Scientist: A leucine flanked by a proline and a second leucine stands out in one loop of our target, the aminoglycoside adenylyltransferase domain-containing protein from Saccharopolyspora shandongensis.

The target sequence is: MRGPAPGRLGLDPEPDRLRAWNLDQLNGHWRSWAEKSLSRKPPRKPLLPAHHVALARVLCPPRLHCTIATGQVITKESATEYALDTFAARWHPLIRMALAHRTGEPAPGGSPEPSELPRLAGEFTLELIADADHS

The starting minibinder, of 71 residues, is: SEEEEEEELIEYLRFNGFDEKVIQEILSVYRAYKKSKKVAIIILNNLLDKYRDDPKLYPFLKIILSTIKSN

Folding the sequences together gives this model.
Amino acid sequence: MRGPAPGRLGLDPEPDRLRAWNLDQLNGHWRSWAEKSLSRKPPRKPLLPAHHVALARVLCPPRLHCTIATGQVITKESATEYALDTFAARWHPLIRMALAHRTGEPAPGGSPEPSELPRLAGEFTLELIADADHS
Amino acid sequence: SEEEEEEELIEYLRFNGFDEKVIQEILSVYRAYKKSKKVAIIILNNLLDKYRDDPKLYPFLKIILSTIKSN
């Protein structure tokens, strides 16, 4: 995990507020979602398959992590590169599958099974949050 | 709760870049689905016709239809 950028050594409170806001988002909304994704409780009346929802959300926490780590707000397009550069290789099949899902492309070879995706997305997100909290 | 589920759906749709008009139309399907699967499918089929040429929305609505029918 990258630590805070050198520009964060100053006394400017806006970088600290941006970091704090992103940490609050990760520890509130995204932690709650990740914990629900690890549950096997059936939804009441879903409109979408669980794996579809999981893949759509995989690249959101990396954007927040990037802002916490670097102070930079990145695009959704840049989030995949950041995630592949930042997180362990074991997560790369999930990250690439999420990009393919976002762009409407077929899942790459070696992609996880759809039934595993809610669990994997939740585990990835919790690991990401733990990494962001210790930075 | 049903309010929490609706809010989560709205957040999901906004996060994935759907505009507010489309979000409200999908919410109409969701609200109908809580009461009647048949009514929800009727509304959804009207949306599929409306957005037949939309390369992002049409496949997304087809996924919703498949999900509702499998339940």
């Amino acid at each position: 995990m990258r630590g805070p950028a050198p520009g964060r050594l100053g006394l400017d409170p806006e970088p600290d507020r941006l970091r704090a806001w992103n940490l609050d988002q990760l520890n509130g909304h995204w932690r709650s979602w990740a914990e629900k994704s690890l549950s096997r409780k059936p939804p009441r009346k879903p409109l979408l398959p669980a794996h579809h929802v999981a893949l759509a959300r995989v690249l959101c926490p990396p954007r927040l992590h990037c802002t916490i780590a670097t102070g930079q707000v990145i695009t959704k397009e840049s989030a995949t590169e950041y995630a592949l550069d930042t997180f362990a290789a074991r997560w790369h099949p999930l990250i690439r599958m999420a990009l393919a899902h976002r762009t409407g492309e077929p899942a790459p070879g070696g992609s996880p099974e759809p039934s595993e995706l809610p669990r994997l997305a939740g585990e990835f997100t919790l690991e990401l949050i733990a990494d962001a909290d210790h930075s | 709760s049903e309010e929490e589920e609706e809010e989560e759906l709205i957040e999901y749709l906004r996060f994935n870049g759907f505009d507010e008009k489309v979000i409200q139309e999908i919410l109409s399907v969701y609200r109908a689905y809580k009461k009647s699967k048949k009514v929800a499918i009727i509304i959804l089929n009207n949306l599929l016709d409306k957005y037949r040429d939309d390369p992002k929305l049409y496949p997304f609505l087809k996924i919703i239809l498949s999900t509702i029918k499998s339940n």

How do they meet?

Colleague: Every structure here is a model, and every binding outcome is a prediction drawn from those models rather than a measurement. That leucine is target L47, and binder helices 1, 2 and 4 gather around it. Helix 1 also reaches a helical surface that includes target H29, W30, V53 and A56. We compare each variant with the reference, the best binder so far.

Scientist: Take Y12F/T67N. Binder Y12, in helix 1, rests against target L48, V53 and A56. Binder T67, in helix 4, lies along target P46 through P49 and hydrogen-bonds to the L47 backbone. Is the prediction better, worse or a tie?

Colleague: Better, so this becomes the reference. F12 keeps the same partners, while N67 bonds to the backbones of both target P46 and L47, though helix 2 loses some loop contact. The extra bond may help, as may removing a hydroxyl from a nonpolar patch, but the mutations arrive together.

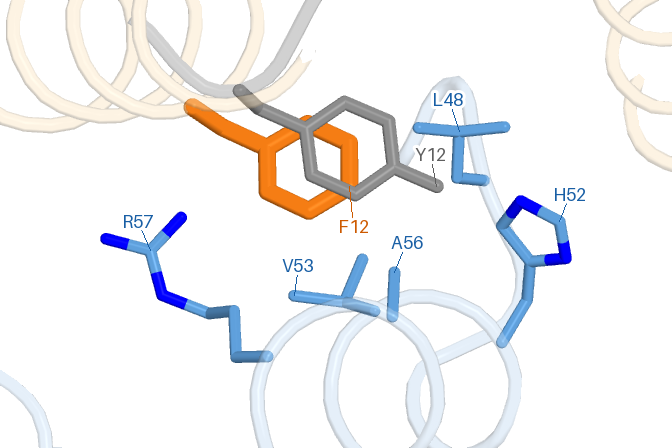
Y12F beside target L48, H52, V53, A56 and R57, with the old side chain gray, the new one orange and target residues blue. Only one of the repeated predictions is pictured each time, with dashes for its possible hydrogen bonds; the description keeps to bonds found in a majority of the models.

Scientist: Binder I64, in helix 4, touches target L47 and L48. Is I64L expected to improve, impair or maintain binding?

Colleague: It likely impairs it, so I64 stays. Leucine touches the same pair, while binder Y33 trades its backbone bond to target K45 for contact with L47. Perhaps the different branching shifts the loop's fit.

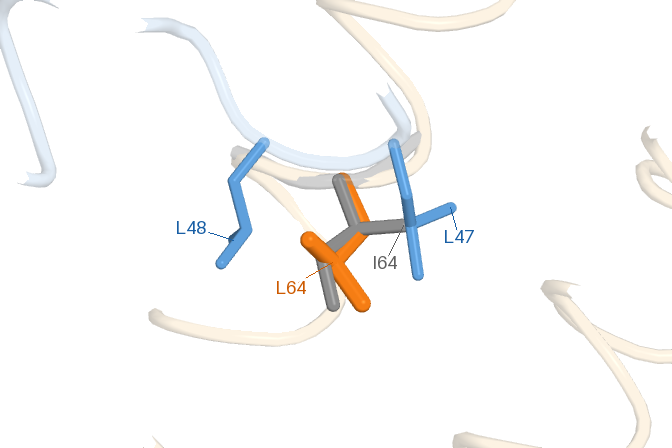
I64L beside target L47 and L48.

Scientist: Binder K34, in helix 2, only grazes target K45. Which way does predicted affinity move with K34Q?

Colleague: Upward, and Q34 is kept. It makes two hydrogen bonds with target K45, involving the backbone of each partner, although binder Y33 loses its own. Removing a positive charge beside a lysine plausibly helps too.

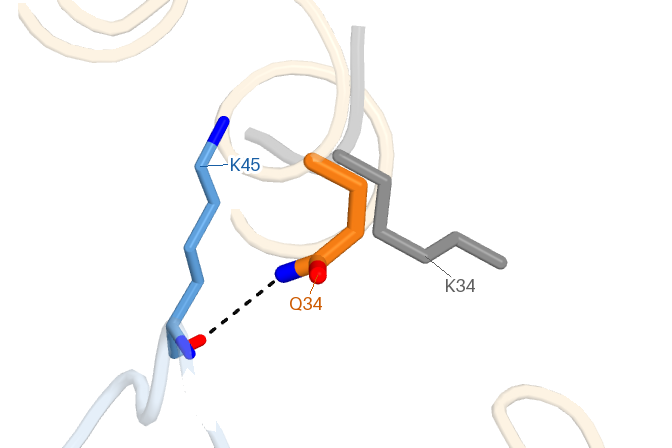
K34Q next to target K45.

Scientist: Binder E11, in helix 1, leans on target H29 and forms a salt bridge with R57. How would you tag the prediction for E11D?

Colleague: A tie, so the reference keeps E11. The shorter aspartate retains the bridge but leaves target H29, suggesting that this contact adds little here.

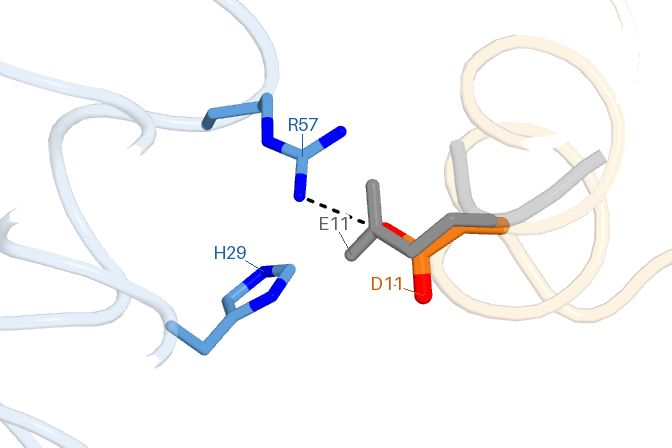
E11D with target H29 and R57.

Scientist: Binder Y30, in helix 2, sits against target L47. What is your estimate for Y30W?

Colleague: Binding is predicted to hold steady, and Y30 stays. Tryptophan meets the same leucine, apparently gaining nothing from its larger ring system.

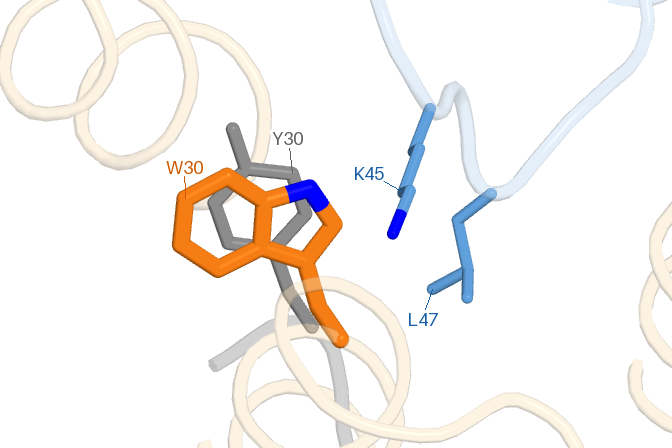
Y30W near target K45 and L47.

Scientist: E11H/N67F replaces the glutamate beside target H29 and R57, and the asparagine bonded to the target loop's backbone. Where does computed affinity go?

Colleague: Downward, and neither is kept. H11 hydrogen-bonds to target H29 and R57 but lacks the salt bridge. F67 covers the loop without bonding to its backbone. Either loss could be responsible.

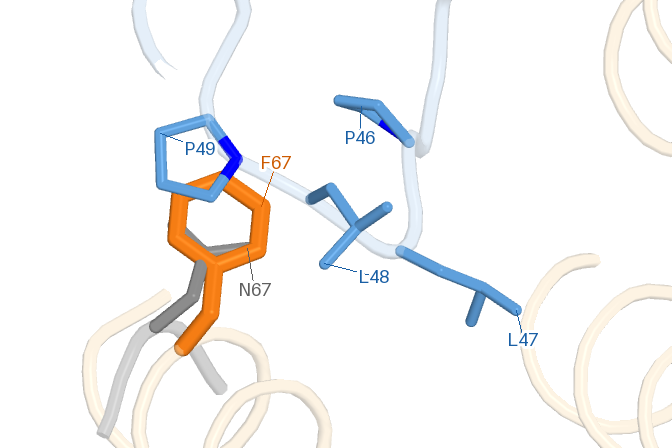
N67F alongside target P46, L47, L48 and P49.

Scientist: Consider L9W/F12Y/Y30L. Binder L9 and Y30 both touch target L47, while F12 contacts target L48, V53, A56 and R57. Better, worse or tied in the predictions?

Colleague: Far worse, so the reference stands. The binder has no reliable modelled placement, leaving no contacts to interpret. Tryptophan might crowd the space between helix 1 and the loop, but that is conjecture.

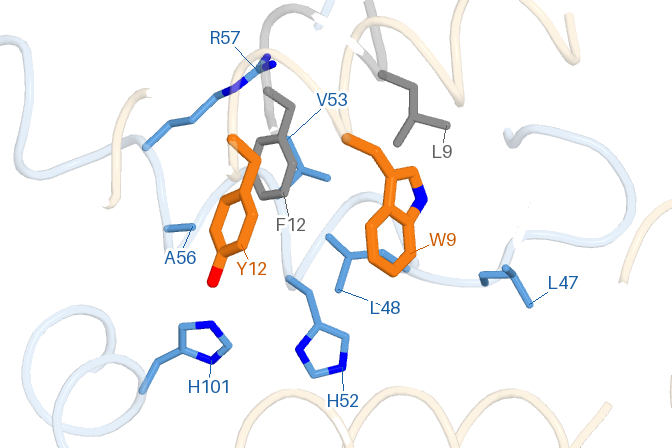
F12Y and L9W with target residues including L47, L48, V53 and A56.

Scientist: Binder Y33, in helix 2, spans target K45, P46 and L47. Should Y33T strengthen, weaken or preserve modelled binding?

Colleague: It likely weakens it, and Y33 remains. Threonine only brushes target K45 and L47, probably because it lacks the reach and broad face of the ring.

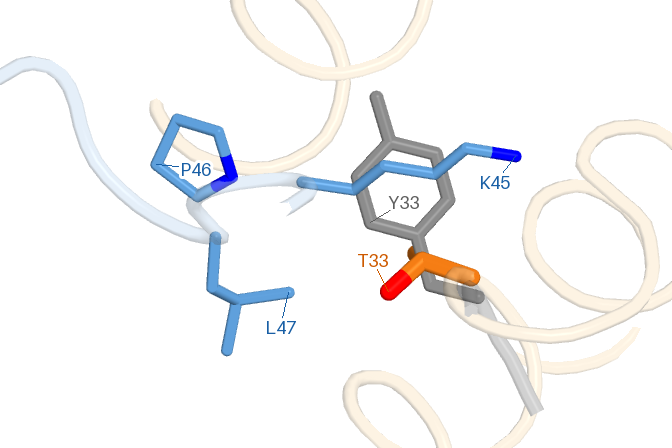
Y33T beside target K45, P46 and L47.

Scientist: E11A/F60Y/I63M changes the acid paired with target R57, plus two helix 4 residues: F60 against target L48, and I63 against target H52. Which way does predicted affinity shift?

Colleague: It stays about level, and the reference is unchanged. A11 has no lasting contact, but Y60 adds a hydrogen bond to target H52, and M63 reaches target P49. Those gains may offset the missing salt bridge.

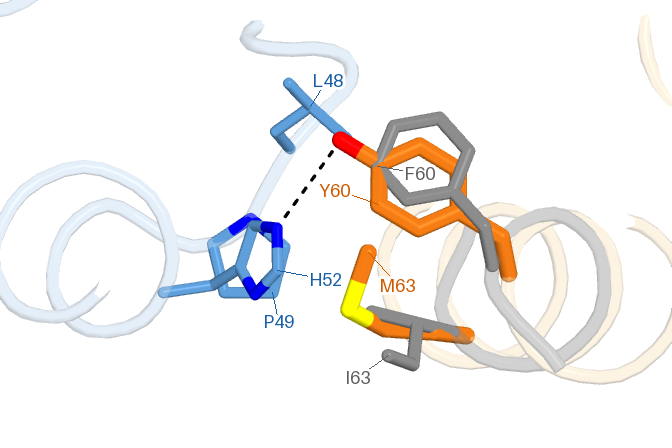
I63M and F60Y with target L48, P49 and H52.

Scientist: In E8A/Q34M/F60Y, the old binder residues supply a salt bridge to target K36, hydrogen bonds to K45 and contact with L48, respectively. What tag does the prediction earn?

Colleague: Worse, so all are dropped. A8 loses its bridge, M34 touches target K45 without those bonds, and Y60 makes only faint contact. Binder E4 also loses a bridge to target K36. New contacts elsewhere, including binder E2 with target R44, seem insufficient to compensate.

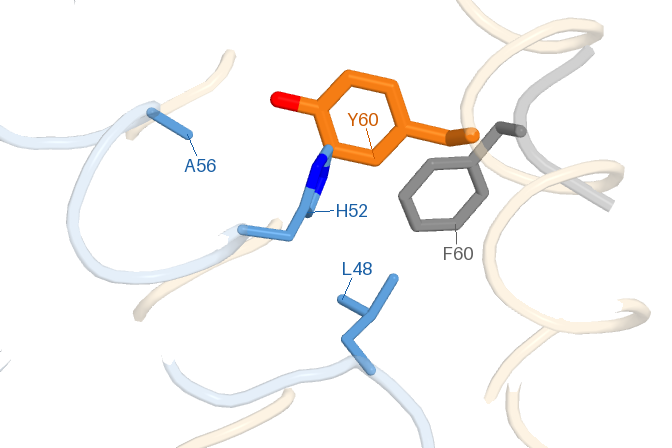
F60Y near target L48, H52 and A56.

Scientist: E11D/F12R alters the acid bridging to target R57 and the ring against target L48, V53, A56 and R57. What effect on binding do you expect?

Colleague: Likely impairment, and neither carries forward. R12 keeps target V53 and R57 but loses L48 and A56, and D11 makes no salt bridge. Since E11D alone ties, the probable cause is a positive charge on a nonpolar patch beside a target arginine.

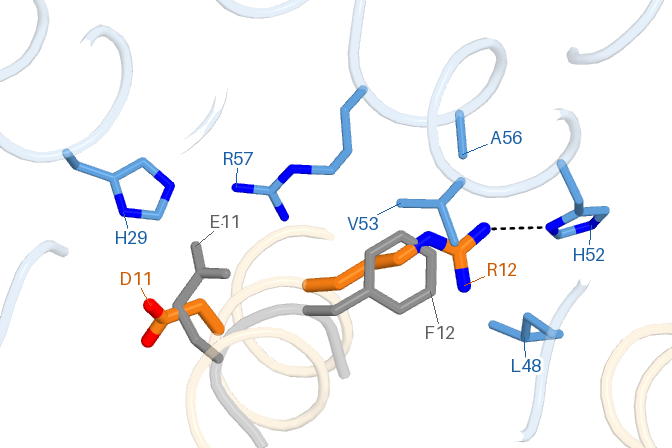
F12R and E11D with target H29, L48, H52, V53, A56 and R57.

Scientist: Binder E5, in helix 1, touches target P43. Binder I63 meets target H52, and I64 meets both loop leucines. Does computed affinity rise, fall or hold with E5D/I63V/I64A?

Colleague: It rises, and all three join the reference. D5 adds a salt bridge to target R40, V63 retains target H52, and A64 retains L47, though binder Y30 loses that leucine. The bridge may help, or smaller side chains may let helix 4 settle more comfortably. Their contributions cannot be separated.

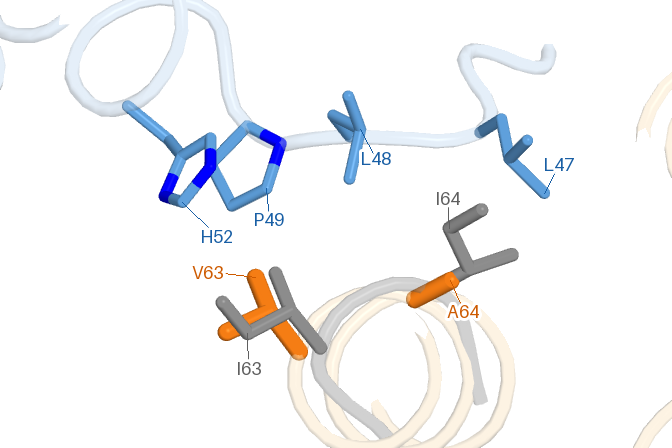
I63V and I64A beside target L47, L48, P49 and H52.

Scientist: In this reference, binder E11 hydrogen-bonds to target H29 as well as pairing with R57. Is E11D predicted to be better, worse or tied here?

Colleague: Better, and D11 is adopted. It retains only the salt bridge, so the contacts don't explain the gain. The same mutation ties in the earlier reference, which suggests that its value depends on the surrounding sequence.

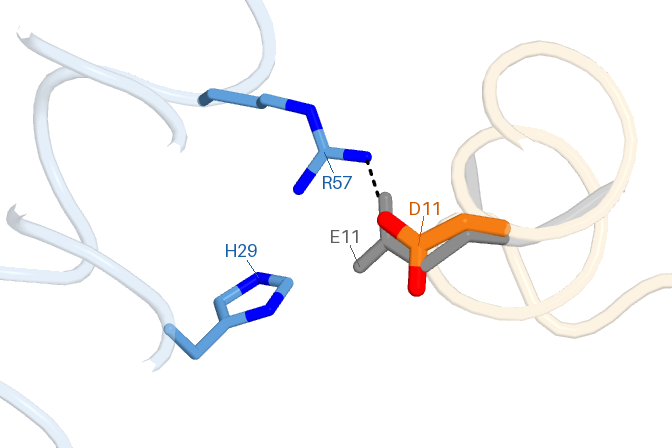
E11D beside target H29 and R57.

Scientist: Binder N67 still bonds to the backbones of target P46 and L47. Would N67L help, harm or maintain predicted binding?

Colleague: It likely harms it greatly, so N67 stays. Leucine contacts target P46 through P49 and is similar in size, but its side chain cannot hydrogen-bond. It probably covers polar backbone groups without offering them a partner.

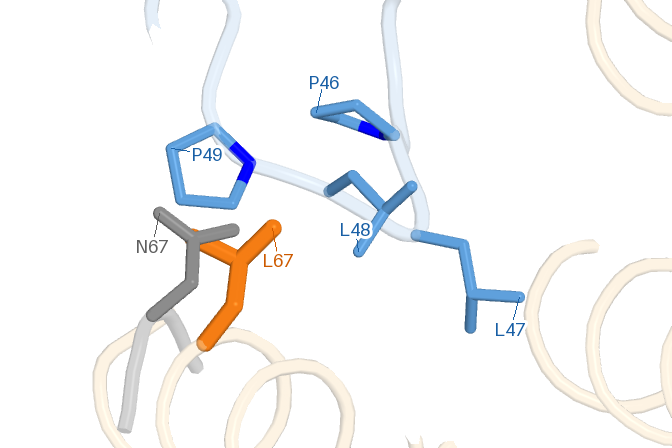
N67L against target P46, L47, L48 and P49.

Scientist: Binder F15, in helix 1, nestles against target W30, A56, R57 and C60. Binder Q34 bonds to target K45, and binder K56 has no stable partner. Where does F15G/Q34R/K56T send modelled affinity?

Colleague: Sharply downward, and none is retained. G15 abandons the ring's patch, R34 scarcely reaches target K45, and T56 remains uninvolved. Lost packing, a more flexible helix and charge repulsion at position 34 are all plausible contributors.

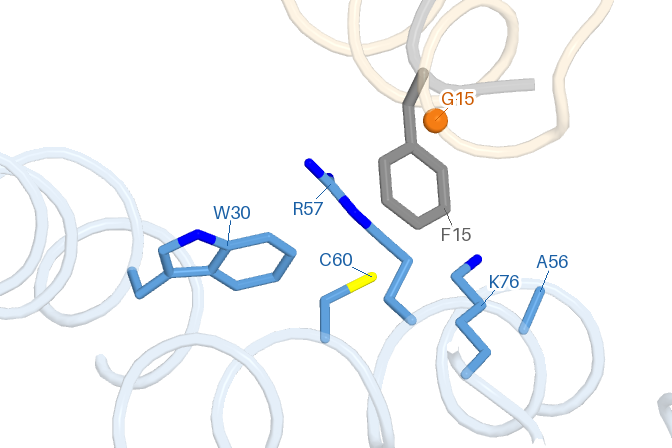
F15G with target W30, A56, R57, C60 and K76.

Scientist: Binder E2, at the start of helix 1, has no consistent target contact. What is your estimate for E2Y?

Colleague: Predicted binding is about the same, so E2 stays. Tyrosine finds no lasting partner either, as one might expect outside the interface.

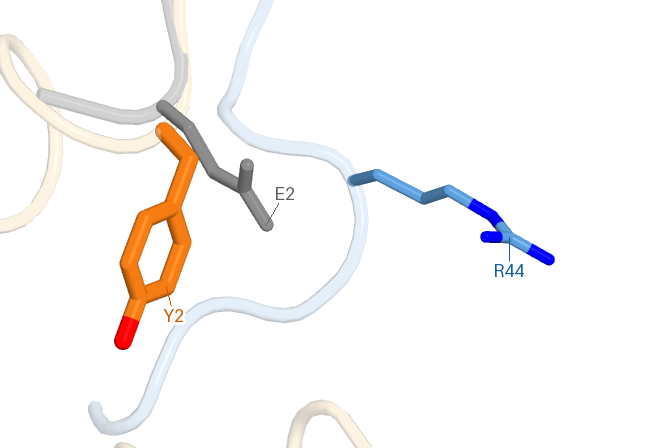
E2Y shown with target R44.

Scientist: Binder D11 pairs with target R57. In which direction does D11G move predicted affinity?

Colleague: Steeply downward, so D11 remains. The salt bridge disappears, and binder F15 loses target A56, although binder E8 gains a bridge to target R40. Alanine here is tolerated in an earlier combination, so glycine may loosen the helix in addition to removing the charge.

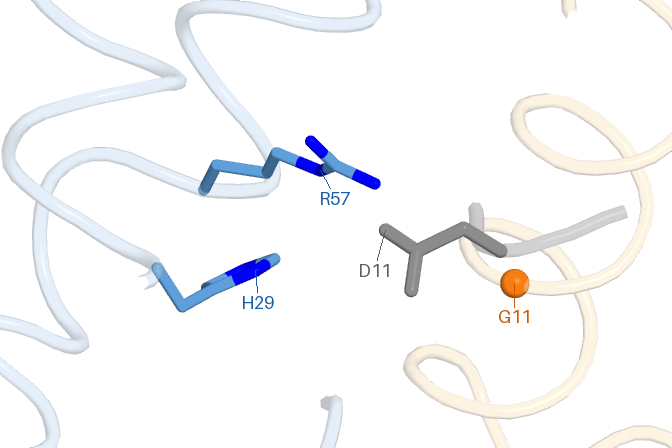
D11G near target H29 and R57.

Scientist: N67Y replaces the amide bonded to the target P46 and L47 backbones with a ring bearing a hydroxyl. Is the prediction better, worse or a tie?

Colleague: Far worse, and the reference holds. Y67 lies along the loop with neither bond, while binder L9 loses target L47 and binder Q34 loses one bond to target K45. As with phenylalanine and leucine, packing seems a poor substitute for a well-placed amide.

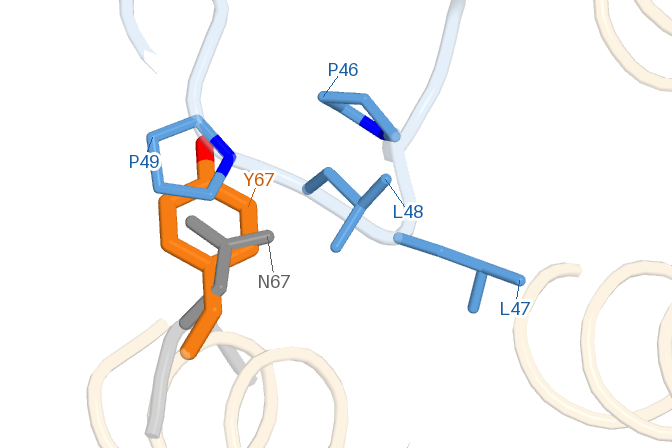
N67Y beside target P46, L47, L48 and P49.

Scientist: Binder N16, in helix 1, makes no persistent contact. Is N16E expected to improve, impair or maintain binding?

Colleague: It likely improves it, and E16 is kept. It merely skims target A56, and binder V63 loses target L48, so direct contacts offer little explanation. Longer-range attraction to this positively charged site is one possibility.

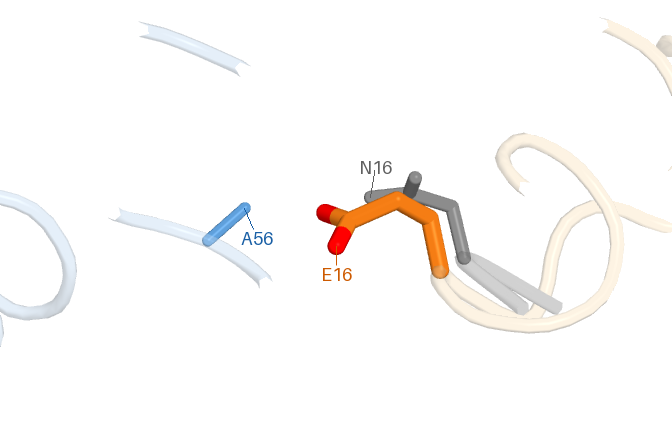
N16E near target A56.

Scientist: Which design comes out best overall?

Colleague: The one carrying E5D/E11D/Y12F/N16E/K34Q/I63V/I64A/T67N. It is predicted to bind far better than the start, with a confidently modelled interface.

Its sequence is: SEEEDEEELIDFLRFEGFDEKVIQEILSVYRAYQKSKKVAIIILNNLLDKYRDDPKLYPFLKVALSNIKSN

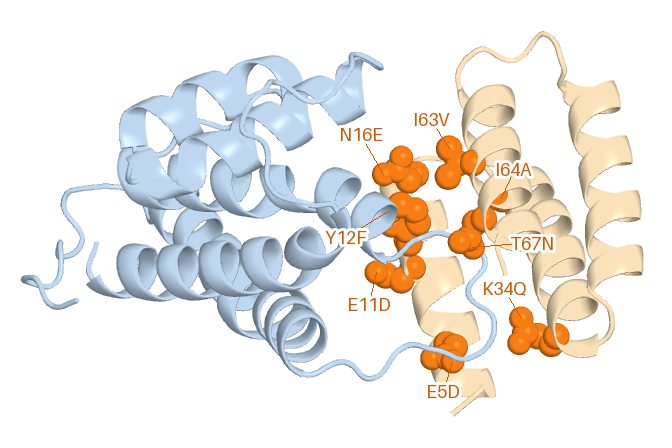
The final complex, with the target pale blue, the binder pale orange and side chains that differ from the start as orange spheres.

Scientist: So what does this target want from a binder?

Colleague: At the target loop, the predictions favor hydrogen bonds to the backbone, supplied by binder Q34 and N67. Around them, they favor a ring at binder position 33, with nonpolar L9, F60, V63, A64 and I68 covering the loop and target H52. Small side chains suit positions 63 and 64, at least alongside D5.

On the target's helical surface, they favor binder F12 and F15, with D11 paired to target R57. Further acids at binder positions 5, 8 and 16 complement a basic site that includes target K36 and R40.

The predictions argue against leucine or aromatic rings at binder position 67, glycine at 11, threonine at 33 and leucine at 64. Arginine at 12 or 34, glycine at 15 and tryptophan at 9 also look best avoided, though that evidence comes only from combined mutations.